# Antibody Fv substitutions against the Acb2/Tad1 hairpin domain-containing protein

Target, the Acb2/Tad1 hairpin domain-containing protein: MAHVYEGKPDARQLDTPAPTSRFRPRYRALTDEEKALHDTLKGKAEELEKLFEQVKDGRYKSLAFTSLEQSIMWIVKELTS

Starting Fv, with heavy (HC) and light (LC) chains each numbered sequentially: VH: EVQLQQSGAELVKPGASVKLSCTASGFTITDHPMHWVKQRPEQGLEWIGRIDAKSGDIKYDPKFQGKATITADTSSNSAYLQLSSLTSEDTAVYYCSRQLLPGLPLYWGQGTLVTVSA VL: DIQMTQSPSSLSASLGGKVTITCKASQDIHNDLAWYQHKPGKGPRLLIHYTSKPYPGIPSRFSGSGSGRDYSFSISNLEPEDIATYYCLQYYRGTTFGGGTKLEIK

Predicted structure:
């Protein structure tokens, strides 16, 4: 899930002359190639989760799902940095 | 901007060889594998192979083993396709391409027409 | 090797109409399926990747769906510039084009 700050300007990112009317989020707009990569990453994560579902239920299975979600979060954060 | 400039059209005799070039701008070929594709009107598009110029890894479709040789020259930022023992079946337009993801071409050159005629 | 069977080989349709093209893979390709538009004198244009994801800038009238071995591509609200040959491509293992579909508009 891409997160974009909307609403009040964020002064923490403005050290110099008059701020723009919008805040400057830490992550940037993706290029066309990066958007396609992001779509693919999410699709592949969903495929991997389908395989996880085939494993018997248990605490380690739950940890595996959480770890995958965290991994995707970090690689997406890197894409937007 | 990403661009792939291919060498000009070729008119060659059966049994000869030809070497086609594809020069990249807007990116470095060591960062993105380069693909070659054959296009004949009646046969459509056929994948020939690709080269990963960073690792030197090269893959070919079995149909083109022994026919095609793919190379790269990092100093000129160029990929090459050599076709040997030319026959009329080799008359086609040949495209080079830079992939988006492994196996998935995105940017394409303008194509090079090779005509094999006695 | 993975083989791709694309149907039909040619189509004729009216402006404003809708067409659907199919591709069947010889094995499960795990949604690694793309659709290209090819016009003479130009390199192919990537329309759809990963089964259903439009490449950025591609009009919404182009769509894709499917899973496993069976995939579909549709163009709605046909326009004159849609006259082209369309190809599926699998990229799960190696790279394989379908046989292509030539689209004409009457």
């Amino acid at each position: 899930m891409a997160h974009v700050y909307e609403g009040k300007p964020d002064a923490r990112q403005l050290d110099t002359p008059a701020p723009t009317s919008r805040f400057r989020p830490r992550y940037r707009a993706l290029t066309d190639e990066e958007k396609a990569l992001h779509d693919t990453l999410k699709g592949k994560a969903e495929e991997l989760e389908k395989l996880f579902e085939q494993v018997k239920d248990g605490r380690y299975k739950s940890l595996a799902f959480t770890s995958l979600e965290q991994s995707i979060m970090w690689i997406v954060k890197e894409l937007t940095s | 901007e990403v661009q792939l400039q291919q060498s000009g059209a070729e008119l060659v005799k059966p049994g000869a060889s030809v070497k086609l070039s594809c020069t990249a701008s807007g990116f470095t070929i060591t960062d993105h594998p380069m693909h070659w594709v054959k296009q004949r009107p009646e046969q459509g598009l056929e994948w020939i192979g690709r080269i990963d110029a960073k690792s030197g890894d090269i893959k070919y479709d079995p149909k083109f083993q022994g026919k095609a040789t793919i190379t790269a020259d990092t100093s000129s930022n160029s990929a090459y396709l050599q076709l040997s023992s030319l026959t009329s079946e080799d008359t086609a337009v040949y495209y080079c391409s830079r992939q988006l993801l492994p196996g998935l071409p995105l940017y394409w050159g303008q194509g090079t027409l090779v005509t094999v005629s006695a | 090797d993975i083989q791709m069977t694309q149907s039909p080989s040619s189509l004729s349709a009216s402006l404003g109409g809708k067409v659907t093209i199919t591709c069947k893979a010889s094995q499960d390709i795990h949604n690694d399926l793309a659709w290209y538009q090819h016009k003479p004198g130009k390199g192919p244009r990537l329309l759809i990747h990963y089964t259903s994801k439009p490449y950025p800038g591609i009009p919404s009238r182009f769509s894709g769906s499917g899973s496993g071995r069976d995939y579909s591509f549709s163009i709605s609200n046909l326009e004159p510039e849609d006259i082209a040959t369309y190809y599926c491509l699998q990229y799960y293992r190696g790279t394989t084009f379908g046989g292509g579909t030539k689209l004409e508009i009457k």

All structures and binding outcomes here come from prediction, and none is measured.

## Trial 1: HC Met98 and Val100, LC Ser32 and Leu53

The starting design, the first parent, receives methionine in place of HC Arg98, valine in place of HC Leu100, serine in place of LC Asp32 and leucine in place of LC Lys53. Arg98 and LC Asp32 form salt bridges with target Glu33 and Lys44, respectively. Leu100 contacts target Glu33 and Ala36, and Lys53 contacts target Asp39.

The set greatly impairs predicted binding. No reliable pose emerges, plausibly because both salt bridges are removed at once.

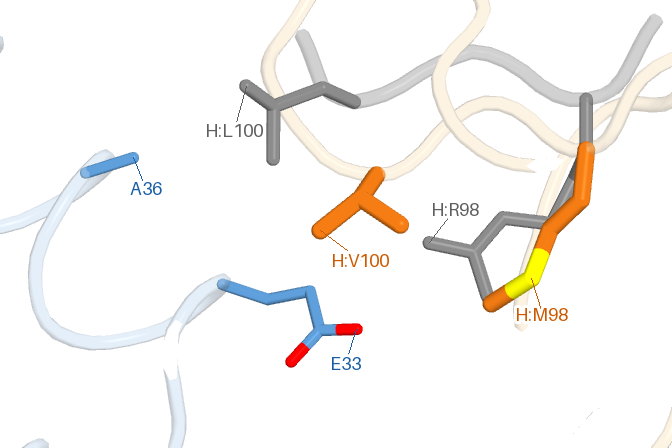
HC Val100 and Met98 with target Glu33 and Ala36, showing old side chains in gray, new ones in orange and target residues in blue. Here and below, any dashes link polar atoms that lie close in one sampled model; only those that persist from model to model count as bonds in the text.

## Trial 2: HC Phe106, LC Lys30, Trp32 and Thr55

This trial puts phenylalanine in place of HC Leu106, lysine in place of LC His30, tryptophan in place of LC Asp32 and threonine in place of LC Tyr55. Leu106 rests against target Glu33, His30 grazes target Lys44 and Glu47, LC Asp32 pairs with target Lys44, and Tyr55 covers target Asp32 and Ala36.

These substitutions make for a worse predicted binder, with an uncertain pose. Removing an acid and adding a base near target Lys44 may be unfavorable.

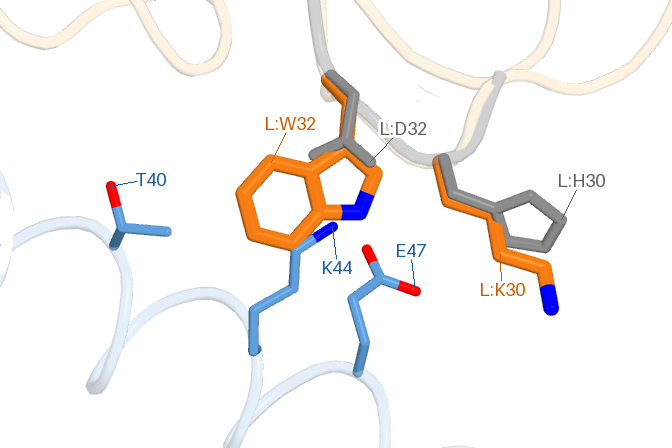
LC Trp32 and Lys30, laid onto the parent's pose, with target Thr40, Lys44 and Glu47.

## Trial 3: HC Ser28, LC Tyr32, Gln53 and Trp55

The variant has serine in place of HC Thr28, which lacks steady target contact, and three LC substitutions: tyrosine in place of Asp32, glutamine in place of Lys53 and tryptophan in place of Tyr55. The old LC residues meet target Lys44, target Asp39, and target Asp32 and Ala36, respectively.

Neither parent nor variant is clearly the better predicted binder, and the parent stays. LC Tyr32 packs against target Lys44 without a salt bridge, while Gln53 and Trp55 keep their predecessors' contacts. HC His32 gains a hydrogen bond to target Glu33 as HC Tyr107 loses one, and packing shifts along CDR-H3. Gains and losses appear to cancel.

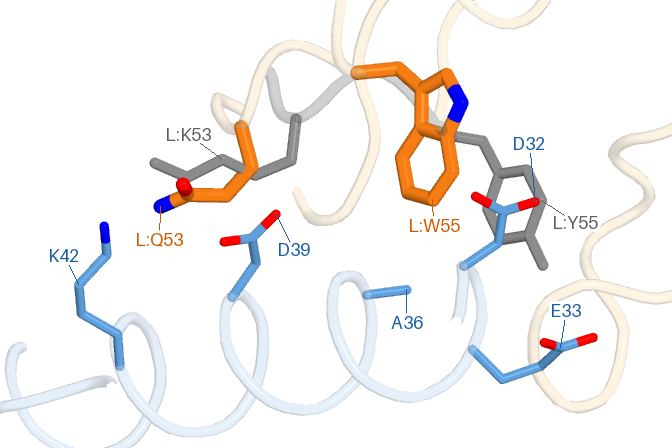
LC Trp55 and Gln53 with target Asp32, Glu33, Ala36, Asp39 and Lys42.

## Trial 4: HC Met101, LC Gln55

Methionine goes in place of HC Leu101, which contacts target Thr40 from CDR-H3, and glutamine in place of LC Tyr55, which covers target Asp32 and Ala36 from CDR-L2.

The prediction: a worse binder. Its placement is unresolved, but glutamine probably cannot replace the broad face of an aromatic ring.

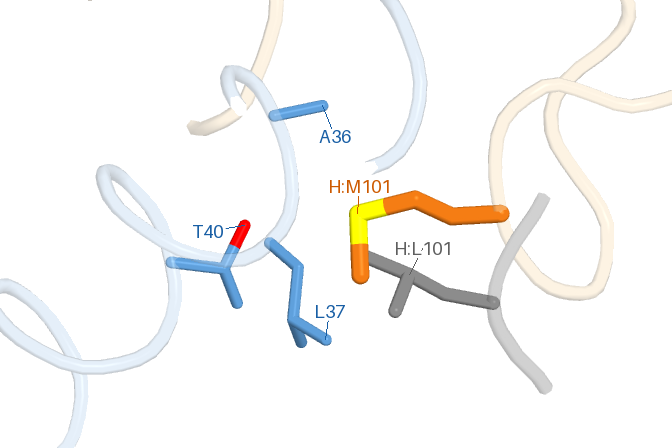
HC Met101 with target Ala36, Leu37 and Thr40.

## Trial 5: HC Trp106, LC Asp31

Here tryptophan stands in place of HC Leu106, beside target Glu33, and aspartate in place of LC Asn31, which just reaches target Glu47.

The pair sharply weakens predicted binding and leaves no dependable pose. The indole may crowd target Glu33, and the new carboxylate may repel target Glu47.

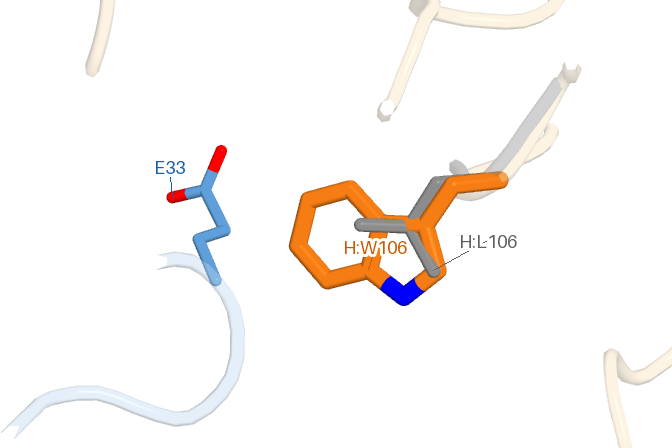
HC Trp106 with target Glu33.

## Trial 6: LC Tyr31 and Leu55

The substitutions are tyrosine in place of LC Asn31, marginally in contact with target Glu47, and leucine in place of LC Tyr55, which lies over target Asp32 and Ala36.

They make for a poorer predicted binder whose pose is unsettled. This again suggests that LC position 55 needs a ring, although Tyr31 could also be responsible.

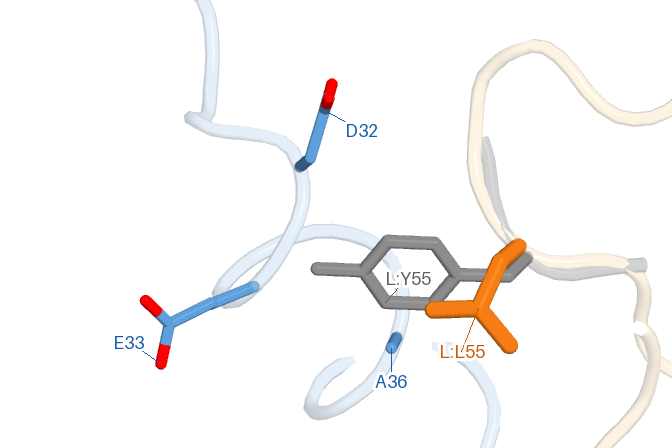
LC Leu55, laid onto the parent's pose, with target Asp32, Glu33 and Ala36.

## Trial 7: HC Gly98, Val100 and Phe107, LC Asp50

The HC receives glycine in place of Arg98, valine in place of Leu100 and phenylalanine in place of Tyr107, all residues that contact target Glu33. The LC receives aspartate in place of Tyr50, which packs against target Gly43 and Lys44 and hydrogen-bonds to the Gly43 backbone.

Of the two designs, the parent is by far the better predicted binder. The variant cannot be placed reliably, probably because target Glu33 loses a salt bridge and a hydrogen bond while target Gly43 loses its aromatic cover.

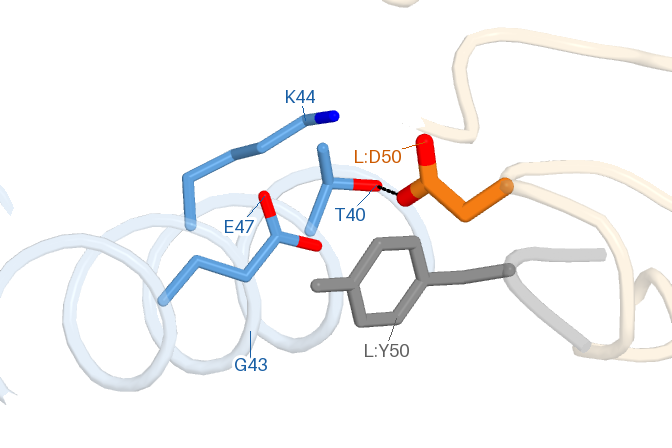
LC Asp50 with target Thr40, Gly43, Lys44 and Glu47.

## Trial 8: HC Tyr101 and Phe106

CDR-H3 takes tyrosine in place of HC Leu101 and phenylalanine in place of HC Leu106. The leucines contact target Thr40 and Glu33, respectively.

The computed result: a much worse binder, without a trustworthy pose. Two added rings may be too bulky for this loop to sit against the target helix.

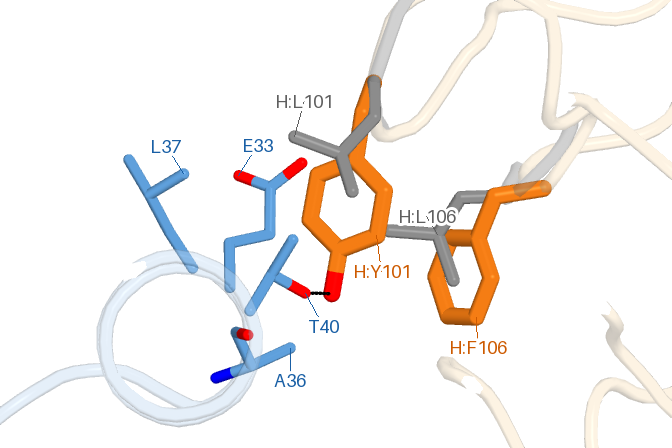
HC Tyr101 and Phe106 with target Glu33, Ala36, Leu37 and Thr40.

## Trial 9: HC Ile100 and Val101

Isoleucine goes in place of HC Leu100, next to target Glu33 and Ala36, and valine in place of HC Leu101, next to target Thr40.

Though conservative, the pair impairs predicted binding, and the pose is uncertain. Neither residue adds a polar group, and valine may be too short to reach target Thr40.

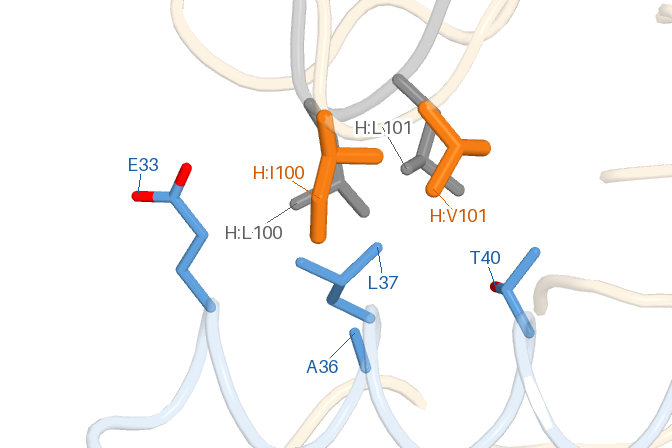
HC Ile100 and Val101 with target Glu33, Ala36, Leu37 and Thr40.

## Trial 10: LC Gln53 and Trp55

Two substitutions from trial 3 recur alone: glutamine in place of LC Lys53, which contacts target Asp39, and tryptophan in place of LC Tyr55, which contacts target Asp32 and Ala36.

They make for a far worse predicted binder with no well-defined pose. The contacts do not explain the difference from trial 3, which suggests that the accompanying substitutions matter.

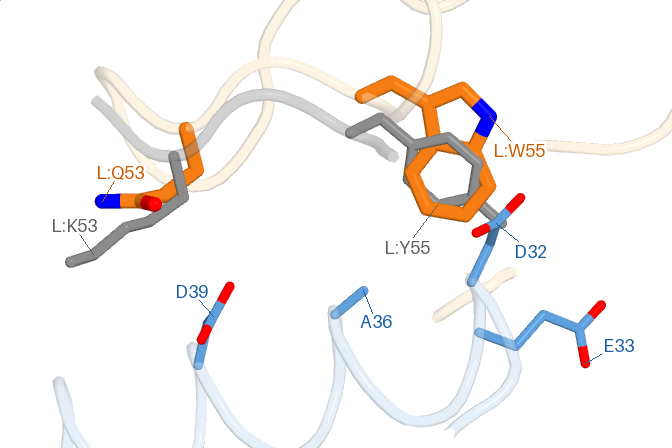
LC Trp55 and Gln53 with target Asp32, Glu33, Ala36 and Asp39.

## Trial 11: HC Gln101, LC Phe50

This variant has glutamine in place of HC Leu101, which contacts target Thr40, and phenylalanine in place of LC Tyr50, which covers target Gly43 and Lys44 and hydrogen-bonds to the Gly43 backbone.

The better predicted binder is the variant, which becomes the parent. Gln101 keeps the packing against target Thr40 and adds a hydrogen bond to it, so a long polar side chain appears to suit this spot. Phe50 gives up its hydrogen bond but retains the packing and extends it to target Glu47. Either substitution could account for the gain.

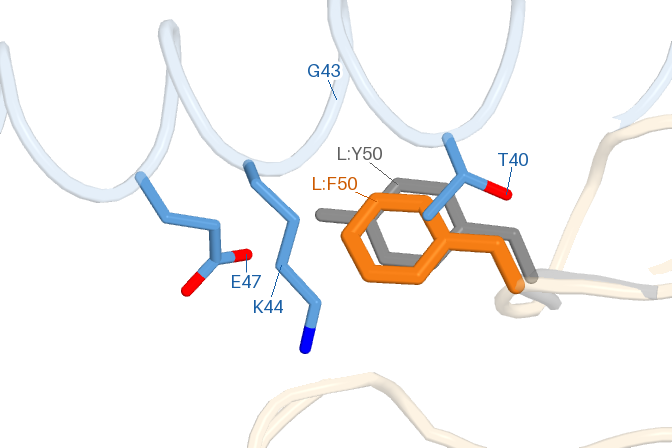
LC Phe50 with target Thr40, Gly43, Lys44 and Glu47.

## Trial 12: LC Ala32 and Tyr49

Alanine goes in place of LC Asp32, the salt-bridge partner of target Lys44, and tyrosine in place of LC His49, a framework residue against target Ala36.

The prediction: a much weaker binder that cannot be confidently placed. Alanine offers target Lys44 neither charge nor a broad surface, and tyrosine may crowd target Ala36.

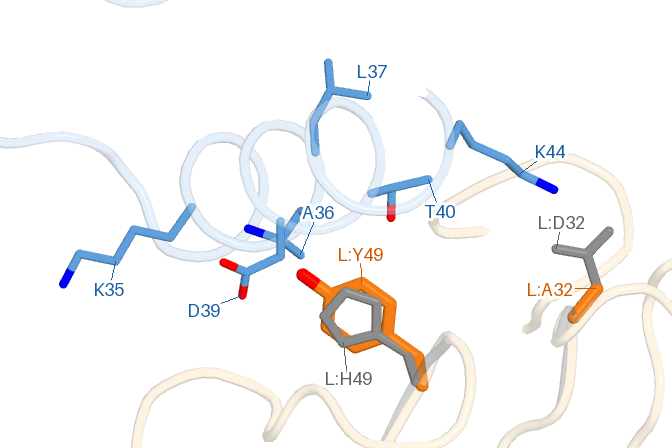
LC Tyr49 and Ala32, laid onto the parent's pose, with target Lys35, Ala36, Leu37, Asp39, Thr40 and Lys44.

## Trial 13: HC Tyr32 and Thr100

The trial puts tyrosine in place of HC His32, which has no steady target contact, and threonine in place of HC Leu100, which contacts target Glu33 and Ala36.

The pair improves predicted binding and is carried forward. Thr100 leaves target Ala36 but hydrogen-bonds to and packs against target Glu33, which Tyr32 only brushes. HC Gln101 now also contacts target Leu37. Threonine resembles the earlier valine in shape, so its hydroxyl is a plausible source of the gain, although no variant isolates it.

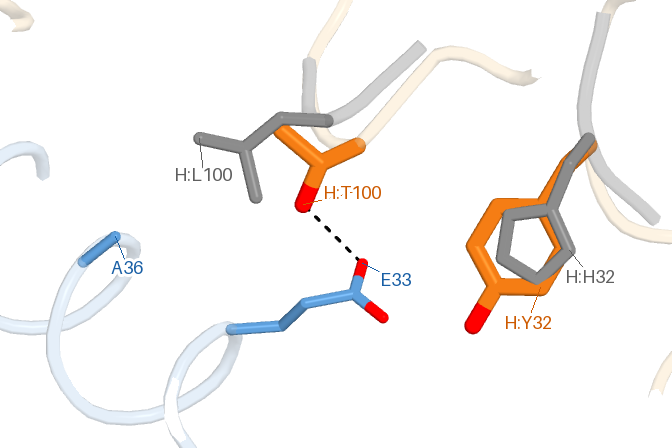
HC Thr100 and Tyr32 with target Glu33 and Ala36.

## Trial 14: HC Thr101, LC Val30

Threonine stands in place of HC Gln101, and valine in place of LC His30, which grazes target Glu47. In this parent, Gln101 hydrogen-bonds to target Thr40 and the Ala36 backbone, and packs against target Leu37 and Thr40.

The substitutions make for a far worse predicted binder. Thr101 holds no steady contact, Val30 merely skims target Lys44, and LC Phe50 loses target Glu47. HC position 101 apparently needs reach as well as polarity.

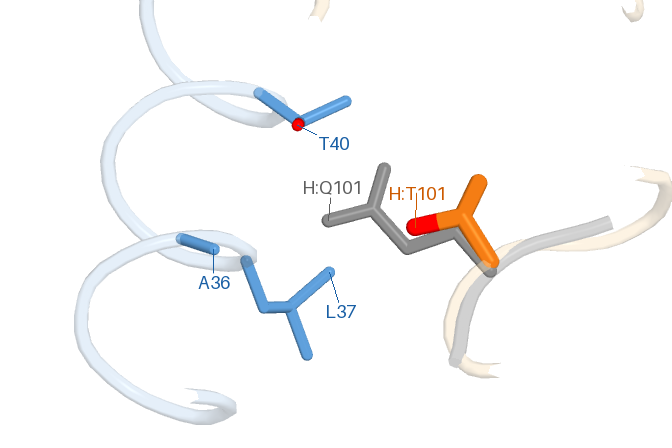
HC Thr101 with target Ala36, Leu37 and Thr40.

## Trial 15: HC Phe32 and His100, LC Phe55 and Leu56

The HC receives phenylalanine in place of Tyr32 and histidine in place of Thr100, both at target Glu33. The LC receives phenylalanine in place of Tyr55, over target Asp32 and Ala36, and leucine in place of Pro56, against target Asp32 and Lys35.

The parent is much the better predicted binder, and the variant's pose is unresolved. Removing three hydroxyls near acidic target residues may contribute, as may losing the proline's rigidity.

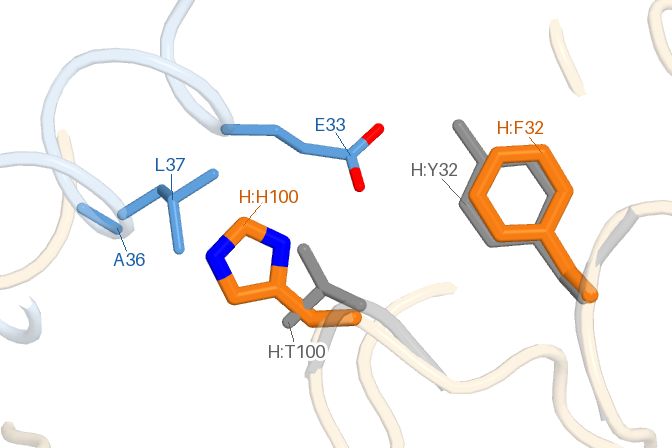
HC His100 and Phe32, laid onto the parent's pose, with target Glu33, Ala36 and Leu37.

## Trial 16: HC Asn31, Leu100 and Leu101, LC Tyr50

Asparagine goes in place of HC Asp31, which lacks steady target contact. Three starting residues also return: leucine in place of HC Thr100, leucine in place of HC Gln101 and tyrosine in place of LC Phe50. Thr100 bonds to target Glu33, Gln101 to target Ala36 and Thr40, and Phe50 covers target Gly43, Lys44 and Glu47.

The computed result: a far worse binder. The leucines recover their original packing but make no hydrogen bonds. Tyr50 bonds to target Glu47 and the Gly43 backbone, which apparently cannot offset the lost CDR-H3 bonds.

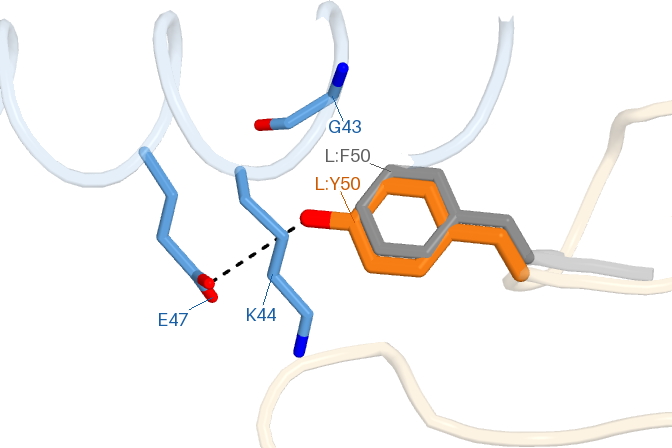
LC Tyr50 with target Gly43, Lys44 and Glu47.

## Trial 17: LC Gly30, His31, Trp55 and Ser92

The LC takes glycine in place of His30, histidine in place of Asn31, tryptophan in place of Tyr55 and serine in place of Tyr92. In this parent, His30 grazes target Glu47, Asn31 hydrogen-bonds to it, Tyr55 covers target Asp32 and Ala36, and Tyr92 has no steady contact.

The set strengthens predicted binding, and the variant becomes the parent. His31 keeps the hydrogen bond and adds packing against target Glu47, Trp55 extends to target Glu33, and LC Phe50 trades target Glu47 for Thr40. Gly30 and Ser92 contribute little or no contact. Broader packing may explain the gain, but trials 3 and 10 show that Trp55 does not guarantee one.

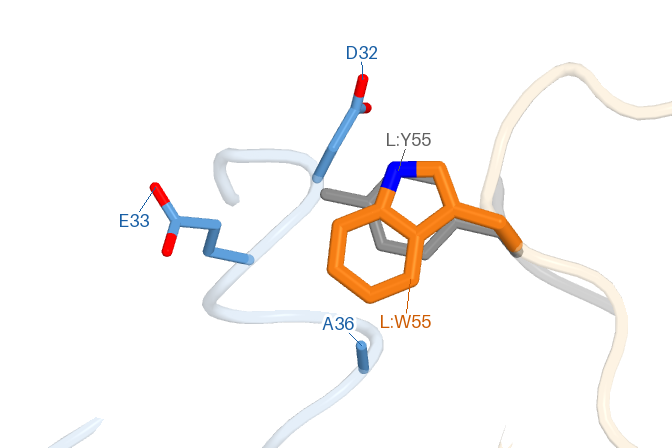
LC Trp55 with target Asp32, Glu33 and Ala36.

## Trial 18: LC Val49 and His53

Valine goes in place of LC His49, against target Ala36, and histidine in place of LC Lys53, against target Asp39.

The pair makes for a worse predicted binder, so the parent stays. His53 still contacts target Asp39 and LC Phe50 regains target Glu47, but Val49 has no steady contact. Valine is probably too short, and losing lysine's charge near an aspartate may add to the cost.

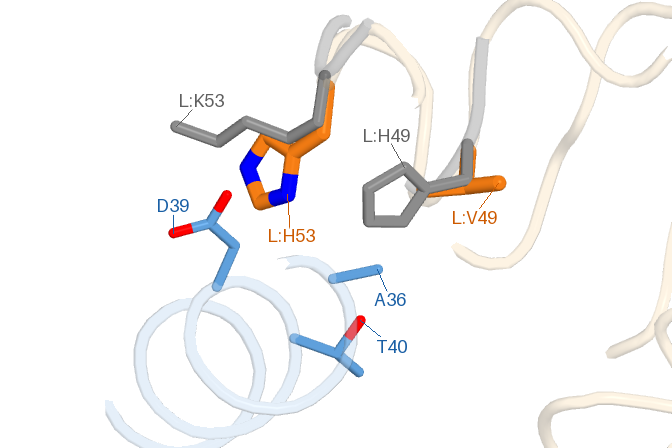
LC His53 and Val49 with target Ala36, Asp39 and Thr40.

## Final design and target preferences

The best design comes from trial 17. It carries HC Tyr32, Thr100 and Gln101 with LC Gly30, His31, Phe50, Trp55 and Ser92. It is predicted to bind far better than the starting design, and its modelled interface is moderately confident.

Final sequence: VH: EVQLQQSGAELVKPGASVKLSCTASGFTITDYPMHWVKQRPEQGLEWIGRIDAKSGDIKYDPKFQGKATITADTSSNSAYLQLSSLTSEDTAVYYCSRQTQPGLPLYWGQGTLVTVSA VL: DIQMTQSPSSLSASLGGKVTITCKASQDIGHDLAWYQHKPGKGPRLLIHFTSKPWPGIPSRFSGSGSGRDYSFSISNLEPEDIATYYCLQYSRGTTFGGGTKLEIK

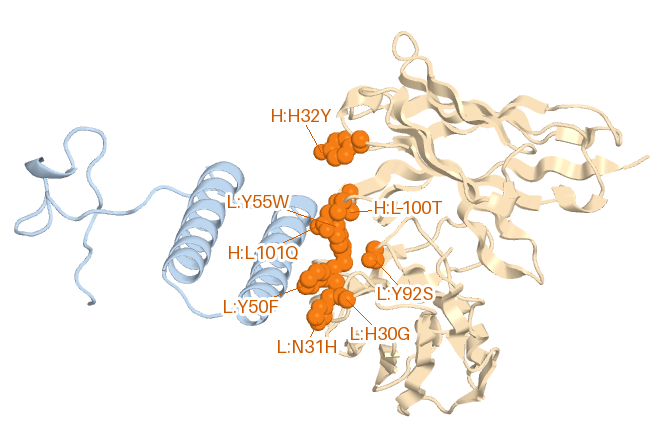
The final complex, with the target in pale blue, the binder in pale orange and side chains that differ from the start as orange spheres.

The predictions favor polar partners along the helical target surface from Asp32 to Glu47. Target Glu33 takes a salt bridge from HC Arg98, a hydrogen bond from the small HC Thr100 and packing from HC Leu106. Target Ala36, Leu37 and Thr40 suit the long amide of HC Gln101. Target Lys44 pairs with LC Asp32, though tyrosine there is tolerated in one combination, and target Glu47 accepts a hydrogen bond from LC His31.

The predictions also favor rings against the helix: LC Phe50 over target Thr40, Gly43 and Lys44, LC Trp55 over target Asp32, Glu33 and Ala36, and LC His49 at target Ala36. LC Lys53 and Pro56 complete the contact at target Asp39, Asp32 and Lys35.

Although every substitution is tested in combination, the predictions argue against removing HC Arg98, short or nonpolar residues at HC position 101, aromatics at HC position 106, small neutral residues at LC position 32, and non-aromatic residues at LC positions 50 and 55.